A minibinder for beta-hydroxyacyl-ACP dehydratase

The target was a beta-hydroxyacyl-ACP dehydratase, or possibly one domain of it, from a Pseudomonadota bacterium. Its site combined a helix, neighbouring strands and several loops, and the binder was a miniprotein of 77 residues.

Target sequence: MRLIKTSELQDSLPHRAPMVWVDEVGETSELGGESFVTLKADGLYFSEAGLRPSSLIEFLAQGFGFQAAAHIMRSGLPPAAQKQKAFLVSVTQANFHEVGTEGSHAKPGDRLHIVINNVKHVGPITLFAGKVISPSGFVLCDANLKVFSE

Starting binder: DDDFYYNIIIANLNGKLYLFVSILGKYFEIIVDIKKETFTFELLQKDLKLSKKEIKEVNKEADKIAKKALKIYKEFN

This is the structural model for those sequences.
Amino acid sequence: MRLIKTSELQDSLPHRAPMVWVDEVGETSELGGESFVTLKADGLYFSEAGLRPSSLIEFLAQGFGFQAAAHIMRSGLPPAAQKQKAFLVSVTQANFHEVGTEGSHAKPGDRLHIVINNVKHVGPITLFAGKVISPSGFVLCDANLKVFSE
Amino acid sequence: DDDFYYNIIIANLNGKLYLFVSILGKYFEIIVDIKKETFTFELLQKDLKLSKKEIKEVNKEADKIAKKALKIYKEFN
């Protein structure tokens, strides 16, 4: 399946440079999909301690948004989303698996794999599960999220 | 430049809200302690610095943003 660059999806989502961190979308469906971020040394998602937990959650939020936009595009439907000024994300369960380790699983140049699944729409709220996976297969983060739009 | 124009995560991670925002054309993470209703911020752009005047302005804007985030969080949780 052809990868879609997030630059092709800019009209469907409000994210703009330098806050567009997810760069490619892979498989998409109504229930979830995959996307990727190639880490840059000067990326805003790094702190001195490595990838922030908040950055990992943002990868999941962006991964969901871009895979959903790509799915609509692949379905031949016109982009339905208008520019949104903010996403509200509530995290119900989150695990950060590098806590207490050297943090060697995610470094500049690594292509991280973002997997979104169990997408459910409940009125104005969308629920999903997500994982951020290193090139070695190490799960950096897994979480359950709720997304609201303003 | 002080509003929630960009994608903002309000994620409750261990009693704190995490927000990514733009203030004065620069990008910050704001961390809000839910119980104490206090905040800290970090400039995300490592090669940039804040003047004394900019720090004062960022504190004012971050306070407004943190209070808004707490209201939104309480409404949905």

At the outset, binder Phe20 lay against target Met19, Trp21, Ser54 and Glu58, with binder Tyr18 and Tyr27 covering the same region. Binder Glu29 and Glu42 formed salt bridges with target Arg52, while the binder's helix reached target Leu88 and Phe148. All structures and outcomes were computed, and none was confirmed by experiment. Each design was made from the incumbent, the best design up to that point.

1. Aspartate in place of Asn12 and tyrosine in place of Leu44 were checked together in silico, and looked like a large downgrade in predicted binding. Position 12, in the binder's first strand, only grazed target Val91 either way. The new loop tyrosine kept the leucine's contact with the target's own Leu44 and reached target Arg52, while binder Lys68 gained a salt bridge to target Glu150. These gains did not explain the result, and both mutations were discarded.

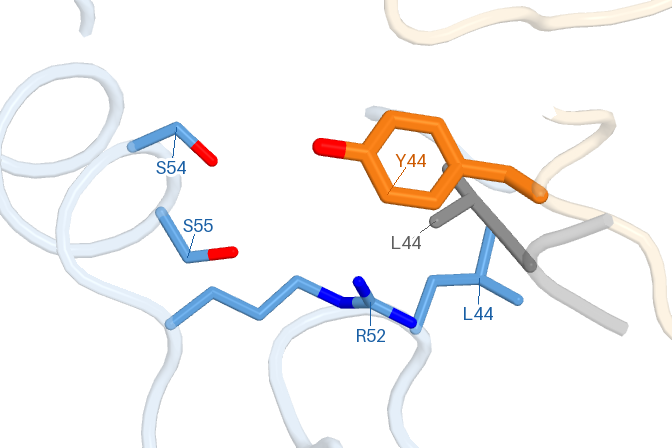
Tyrosine (orange) in place of binder Leu44 (gray), with target Leu44, Arg52, Ser54 and Ser55 in blue. These views use one predicted model apiece and draw its polar contacts as dashes; the text counts only contacts that most of the models share.

2. Aspartate in place of both Leu13 and Glu29 amounted to a severe predicted downgrade. Leu13 had rested against target Phe96, and Glu29, in the third strand, had bonded to target Arg52 and Ser54. The mutant could not be placed reliably on the target. Charging a hydrophobic contact or shortening a salt-bridging side chain could each have been responsible.

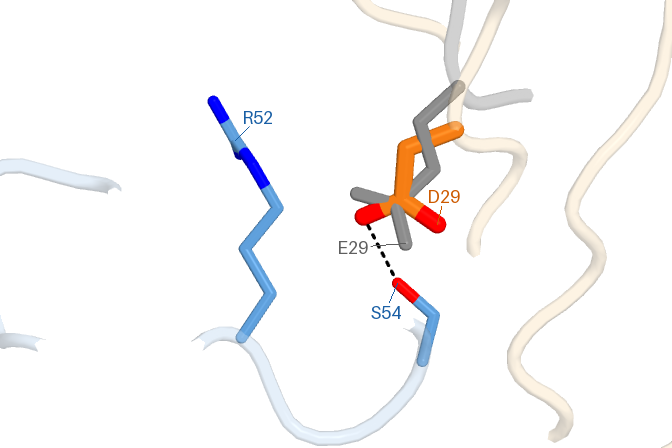
Aspartate in place of Glu29, with target Arg52 and Ser54.

3. When glutamate was introduced in place of Leu44, predicted binding was greatly weakened. No dependable arrangement of the complex emerged. The binder's leucine had met target Leu44, a nonpolar partner that presumably offered a carboxylate no compensation for shedding water. The starting design remained the incumbent.

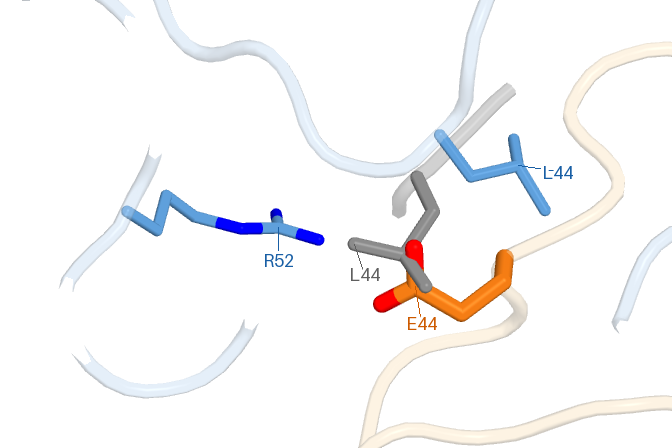
Glutamate in place of binder Leu44, with target Leu44 and Arg52.

4. Checked in silico, glutamate in place of Asn12 looked like an upgrade in predicted binding. Where asparagine had only brushed target Val91, Glu12 made backbone hydrogen bonds with target Val89 and Val91 and also bonded to Ser90. The binder shifted: its Ile10 paired with the backbone of target Phe87, its Ile9 met target His15 and Ala61, and its Ile72 left target Leu88. The pattern suggested strands joining edge to edge, perhaps steadied by the bond to serine. This design became the incumbent.

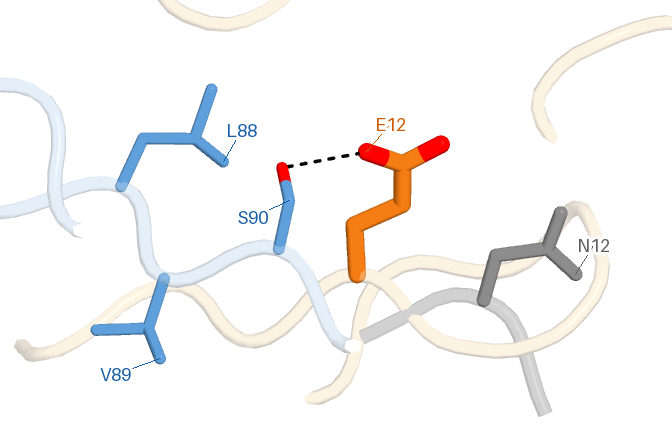
Glutamate in place of Asn12, with target Leu88, Val89 and Ser90.

5. Phenylalanine in place of Ile9 could be thought of as a downgrade to modelled binding. The ring kept this first-strand position in contact with target His15 and Ala61 but lost Val89. In these surroundings the branched aliphatic side chain apparently fitted better, and it was retained.

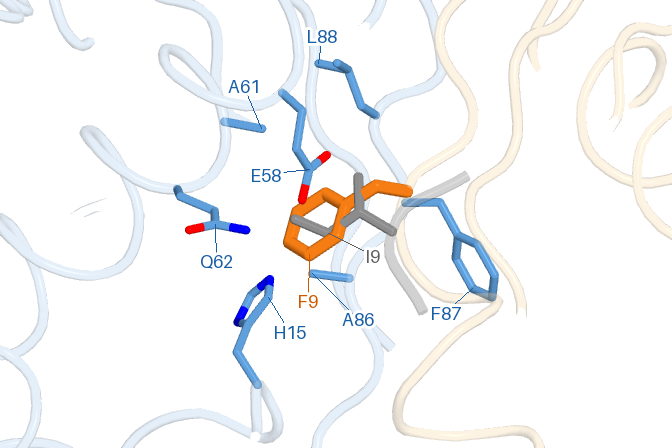
Phenylalanine in place of Ile9, with target His15, Glu58, Ala61 and Phe87.

6. When the incumbent received tyrosine in place of Ile9 and asparagine in place of Glu12, predicted binding was weakened. The binder moved, and Tyr9 exchanged the isoleucine's contacts for packing and a backbone bond with target Leu88. Asn12 found no lasting partner, and binder Ile10 lost its backbone bonds to target Phe87 and Val89. Disturbed strand pairing was a likely cause, though the mutations' shares could not be separated.

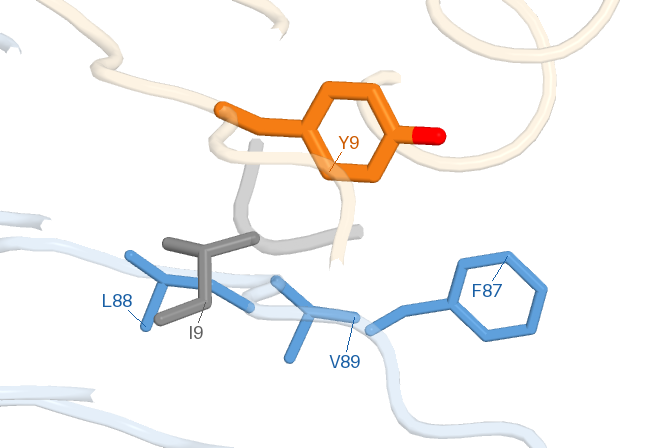
Tyrosine in place of Ile9, with target Phe87, Leu88 and Val89 and the old binder laid onto the new pose.

7. Serine in place of Ile9 and tryptophan in place of Tyr18, modelled together, looked like a large downgrade. Serine made a hydrogen bond to target Glu58 but gave up the packing against His15, Ala61 and Val89. Tryptophan, in the second strand, still touched target Ser54, while binder Glu29 lost its salt bridge to target Arg52. The new polar bond seemed a poor exchange for these losses, and neither mutation was kept.

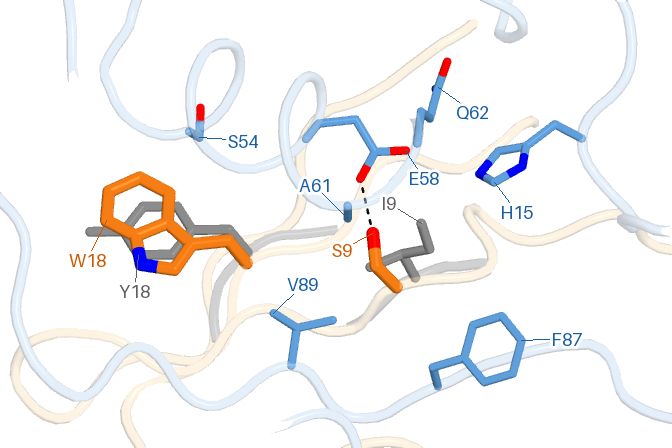
Serine in place of Ile9 and tryptophan in place of Tyr18, with target His15, Ser54, Glu58 and Ala61.

8. Lysine in place of both Glu12 and Leu48 represented a steep downgrade to predicted binding. Lys12 lost the glutamate's hydrogen bonds and merely skimmed target Val91, and binder Ile9 slipped from target His15 and Ala61 towards Glu58. Loop position 48 had no stable target contact in either form. The contacts pointed to position 12, without excluding an indirect effect of Lys48.

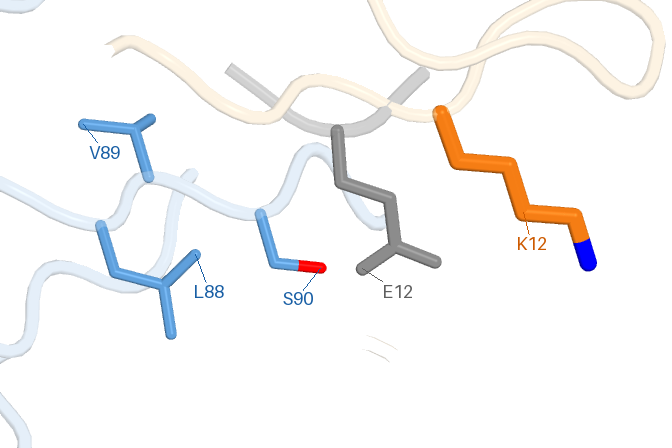
Lysine in place of Glu12, with target Leu88, Val89 and Ser90.

9. When valine was introduced in place of Ile9, predicted binding was left essentially unchanged. Valine, likewise branched but one carbon smaller, held target Ala61 and Val89 and no longer reached His15. That contact appeared dispensable here, but the incumbent kept its isoleucine.

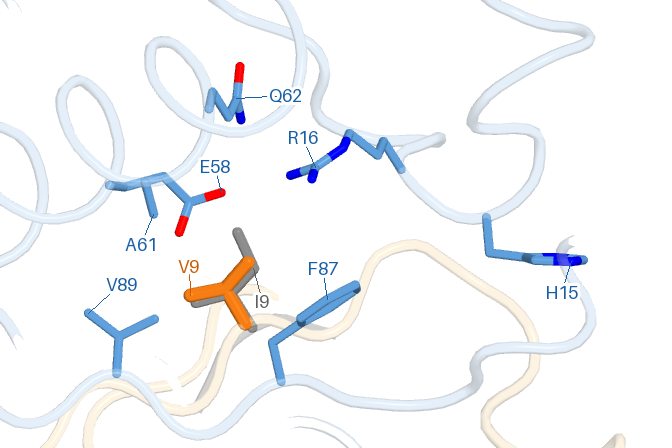
Valine in place of Ile9, with target His15, Ala61 and Val89.

10. Tyrosine in place of Glu12 was checked computationally and looked like a downgrade in expected binding. The tyrosine made no persistent contact, so the glutamate's bonds to the target strand were gone. The binder shifted, drawing its Ile9 away from target His15, Ala61 and Val89. As with asparagine and lysine, position 12 did not pair with the target's backbone, and Glu12 stayed.

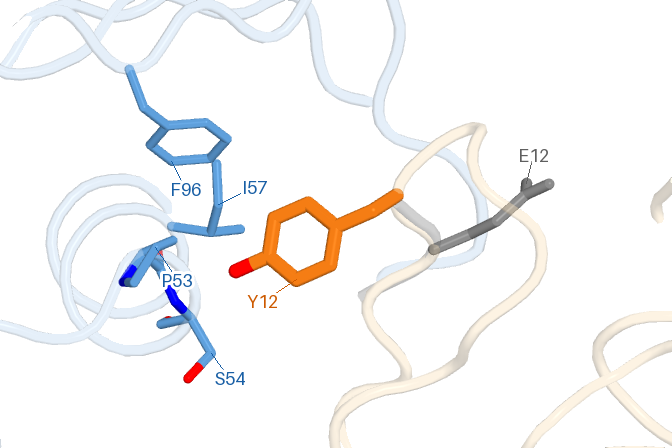
Tyrosine in place of Glu12, with target Pro53, Ser54, Ile57 and Phe96 and the old binder laid onto the new pose.

11. Proline in place of Ile8 could be regarded as an upgrade to predicted binding. In the loop before the first strand, isoleucine had scarcely reached target Ala86 and Phe87. Proline nestled against target Pro14, His15 and Phe87 and made a backbone hydrogen bond with Phe87. Binder Asn7 gained bonds to target His15 and Glu58 and contact with Met19, which binder Tyr27 lost. Proline restricts the backbone and may have held the loop in a complementary shape. It was carried forward with Glu12.

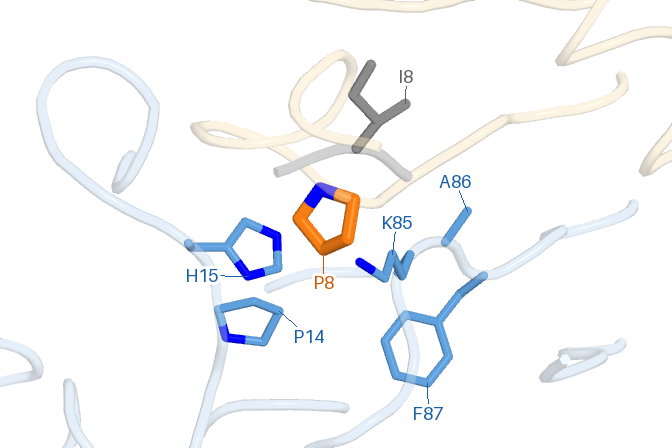
Proline in place of Ile8, with target Pro14, His15, Ala86 and Phe87.

12. When phenylalanine was introduced in place of Ile9 in this new incumbent, predicted binding fell sharply. Isoleucine had touched target His15, Glu58, Ala61, Phe87 and Val89; the ring kept only Ala61 and turned to Leu88 and Val147. The binder shifted, breaking the bonds from its Asn7 to target His15 and from its Glu12 to target Ser90. In this sequence, the ring was seemingly accommodated at its neighbours' expense.

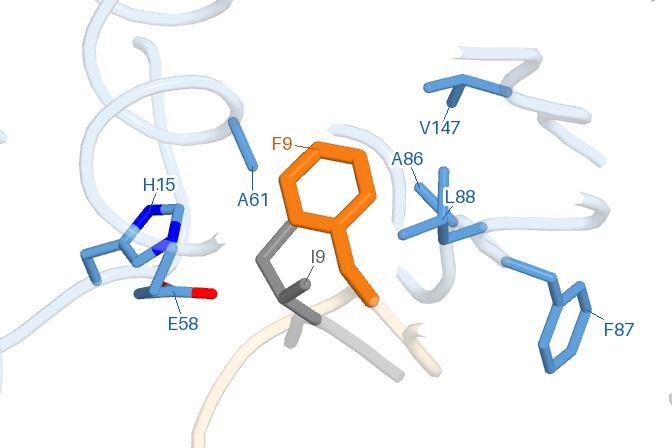
Phenylalanine in place of Ile9, with target His15, Ala61, Leu88 and Val147.

13. Examined in silico, threonine in place of Ile31 looked like a large predicted downgrade. Neither residue at this third-strand position made steady contact with the target, so the interface offered no explanation. A smaller, more polar side chain might have loosened the binder's own fold.

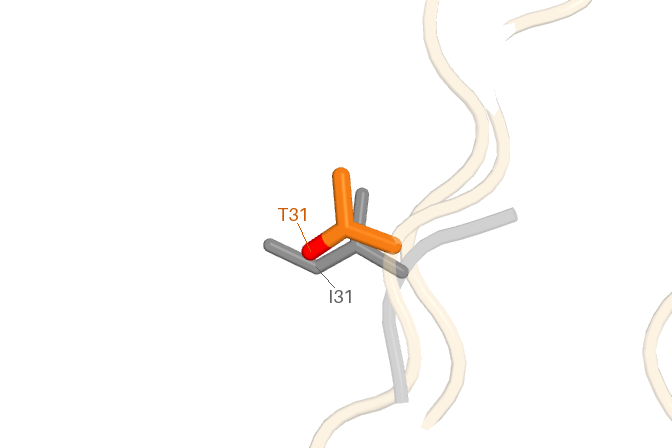
Threonine in place of Ile31, with no target residue near enough to be drawn.

14. Leucine in place of Phe76 amounted to a neutral mutation for modelled binding. From the binder's helix, leucine still covered target Leu88 and Phe148 but relinquished Ser149 and Glu150. The hydrophobic contacts therefore seemed to be sufficient. With nothing gained, Phe76 was retained.

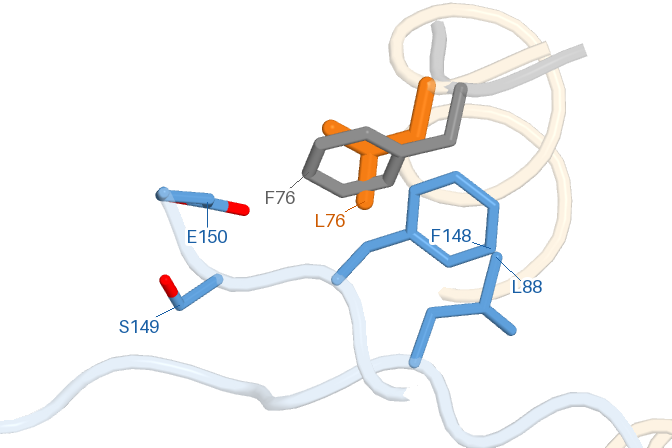
Leucine in place of Phe76, with target Leu88, Phe148, Ser149 and Glu150.

15. When methionine was put in place of Tyr18, predicted binding was much weakened. Both side chains lay against target Ser54, and the losses appeared elsewhere: binder Asn7 lost its bond to target His15, and binder Glu12 and Phe76 their packing with target Ser90 and Ser149, respectively. The rigid ring may have helped seat the binder in a way that flexible methionine could not.

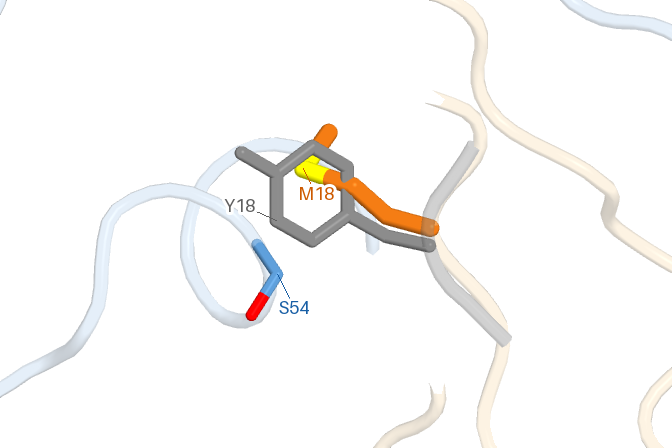
Methionine in place of Tyr18, with target Ser54.

16. Phenylalanine in place of Ile9 and isoleucine in place of Ala11, checked together in silico, looked like an upgrade in predicted binding. Phe9 now kept all the partners of Ile9 and added target Gln62. Ile11, on the same face of the strand, pressed against target Ile57 and Glu58, where alanine had made only glancing contact. Since this design differed from design 12 only at position 11, Ile11 evidently made the ring acceptable, perhaps by filling the space beside it. Ile11 was never tried alone, so any benefit from Phe9 remained uncertain. Both were carried forward.

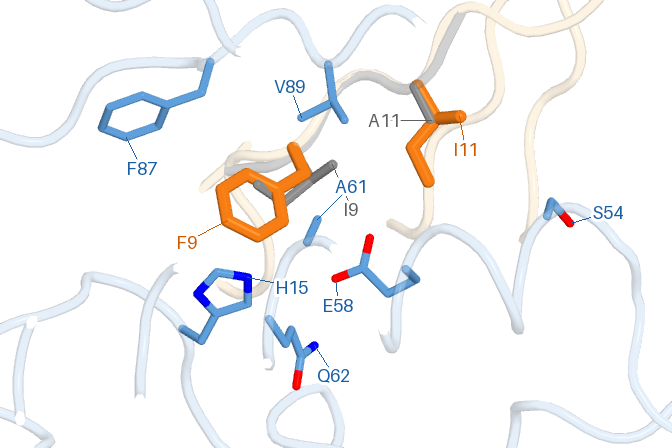
Phenylalanine in place of Ile9 and isoleucine in place of Ala11, with target His15, Glu58, Ala61, Gln62 and Val89.

17. Lysine in place of Tyr6 with aspartate in place of Glu29 counted as a downgrade to predicted binding. The loop tyrosine had bonded to the backbone of target Arg16 and lain across Arg16, Ala17 and Met19, whereas lysine held no regular contact. Asp29 kept the hydrogen bond to target Ser54 but lost the salt bridge to Arg52, probably for lack of reach. Either loss could have mattered, and the incumbent stood.

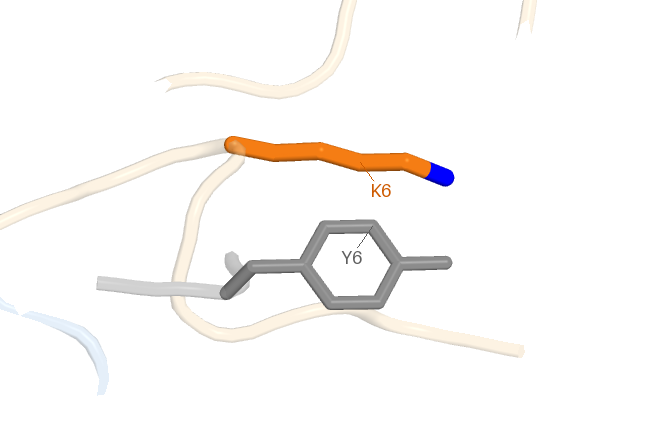
Lysine in place of Tyr6, with the old binder laid onto the new pose and no target residue near enough to be drawn.

18. When leucine was introduced in place of Ile10, predicted binding was weakened. This first-strand residue kept its backbone bonds to target Phe87 and Val89 and its contact with Leu88. However, binder Tyr5 and Tyr6 lost packing against target Arg16, and Tyr6 also left target Ala17. The local contacts did not explain this, though isoleucine's greater preference for strands may have helped position the preceding loop.

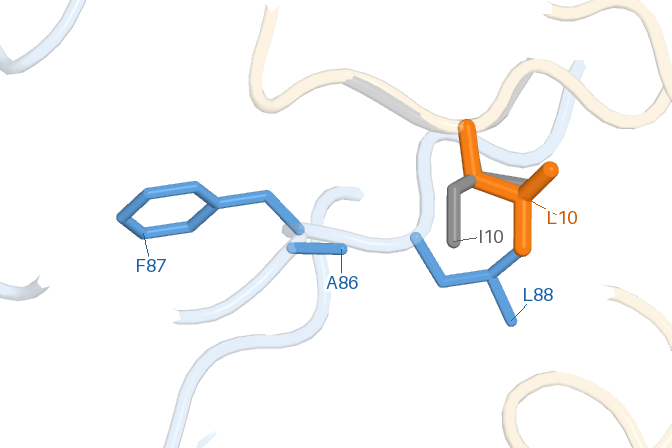
Leucine in place of Ile10, with target Ala86, Phe87 and Leu88.

Design 16 was the best overall, carrying Pro8, Phe9, Ile11 and Glu12. It was predicted to bind far better than the starting design, and its interface was modelled with confidence.

Final binder: DDDFYYNPFIIELNGKLYLFVSILGKYFEIIVDIKKETFTFELLQKDLKLSKKEIKEVNKEADKIAKKALKIYKEFN

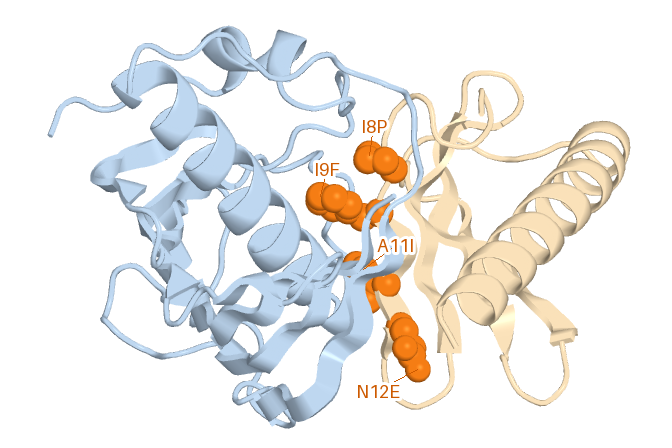
The whole final complex, with the target pale blue, the binder pale orange and side chains that differ from the start as orange spheres.

The predictions favored a binder whose first strand paired, through positions 10 and 12, with the backbone of target Phe87, Val89 and Val91. Isoleucine was preferred to leucine at 10, and glutamate, bonded to target Ser90, was the best residue tried at 12. Proline suited position 8, against target Pro14 and His15. Position 9 called for a hydrophobic side chain facing target Ala61 and Val89: isoleucine or valine served, and phenylalanine was favored only alongside Ile11.

Around this strand, the favored binder kept Tyr6 by target Arg16, Leu13 by target Phe96, Tyr18 and Phe20 by target Ser54, and glutamates at 29 and 42 within reach of target Arg52. Phenylalanine or leucine sufficed at binder position 76. The predictions disfavored glutamate at binder position 44, methionine at 18, threonine at 31 despite its lack of steady target contact, and mutations that pulled the first strand away from its partners.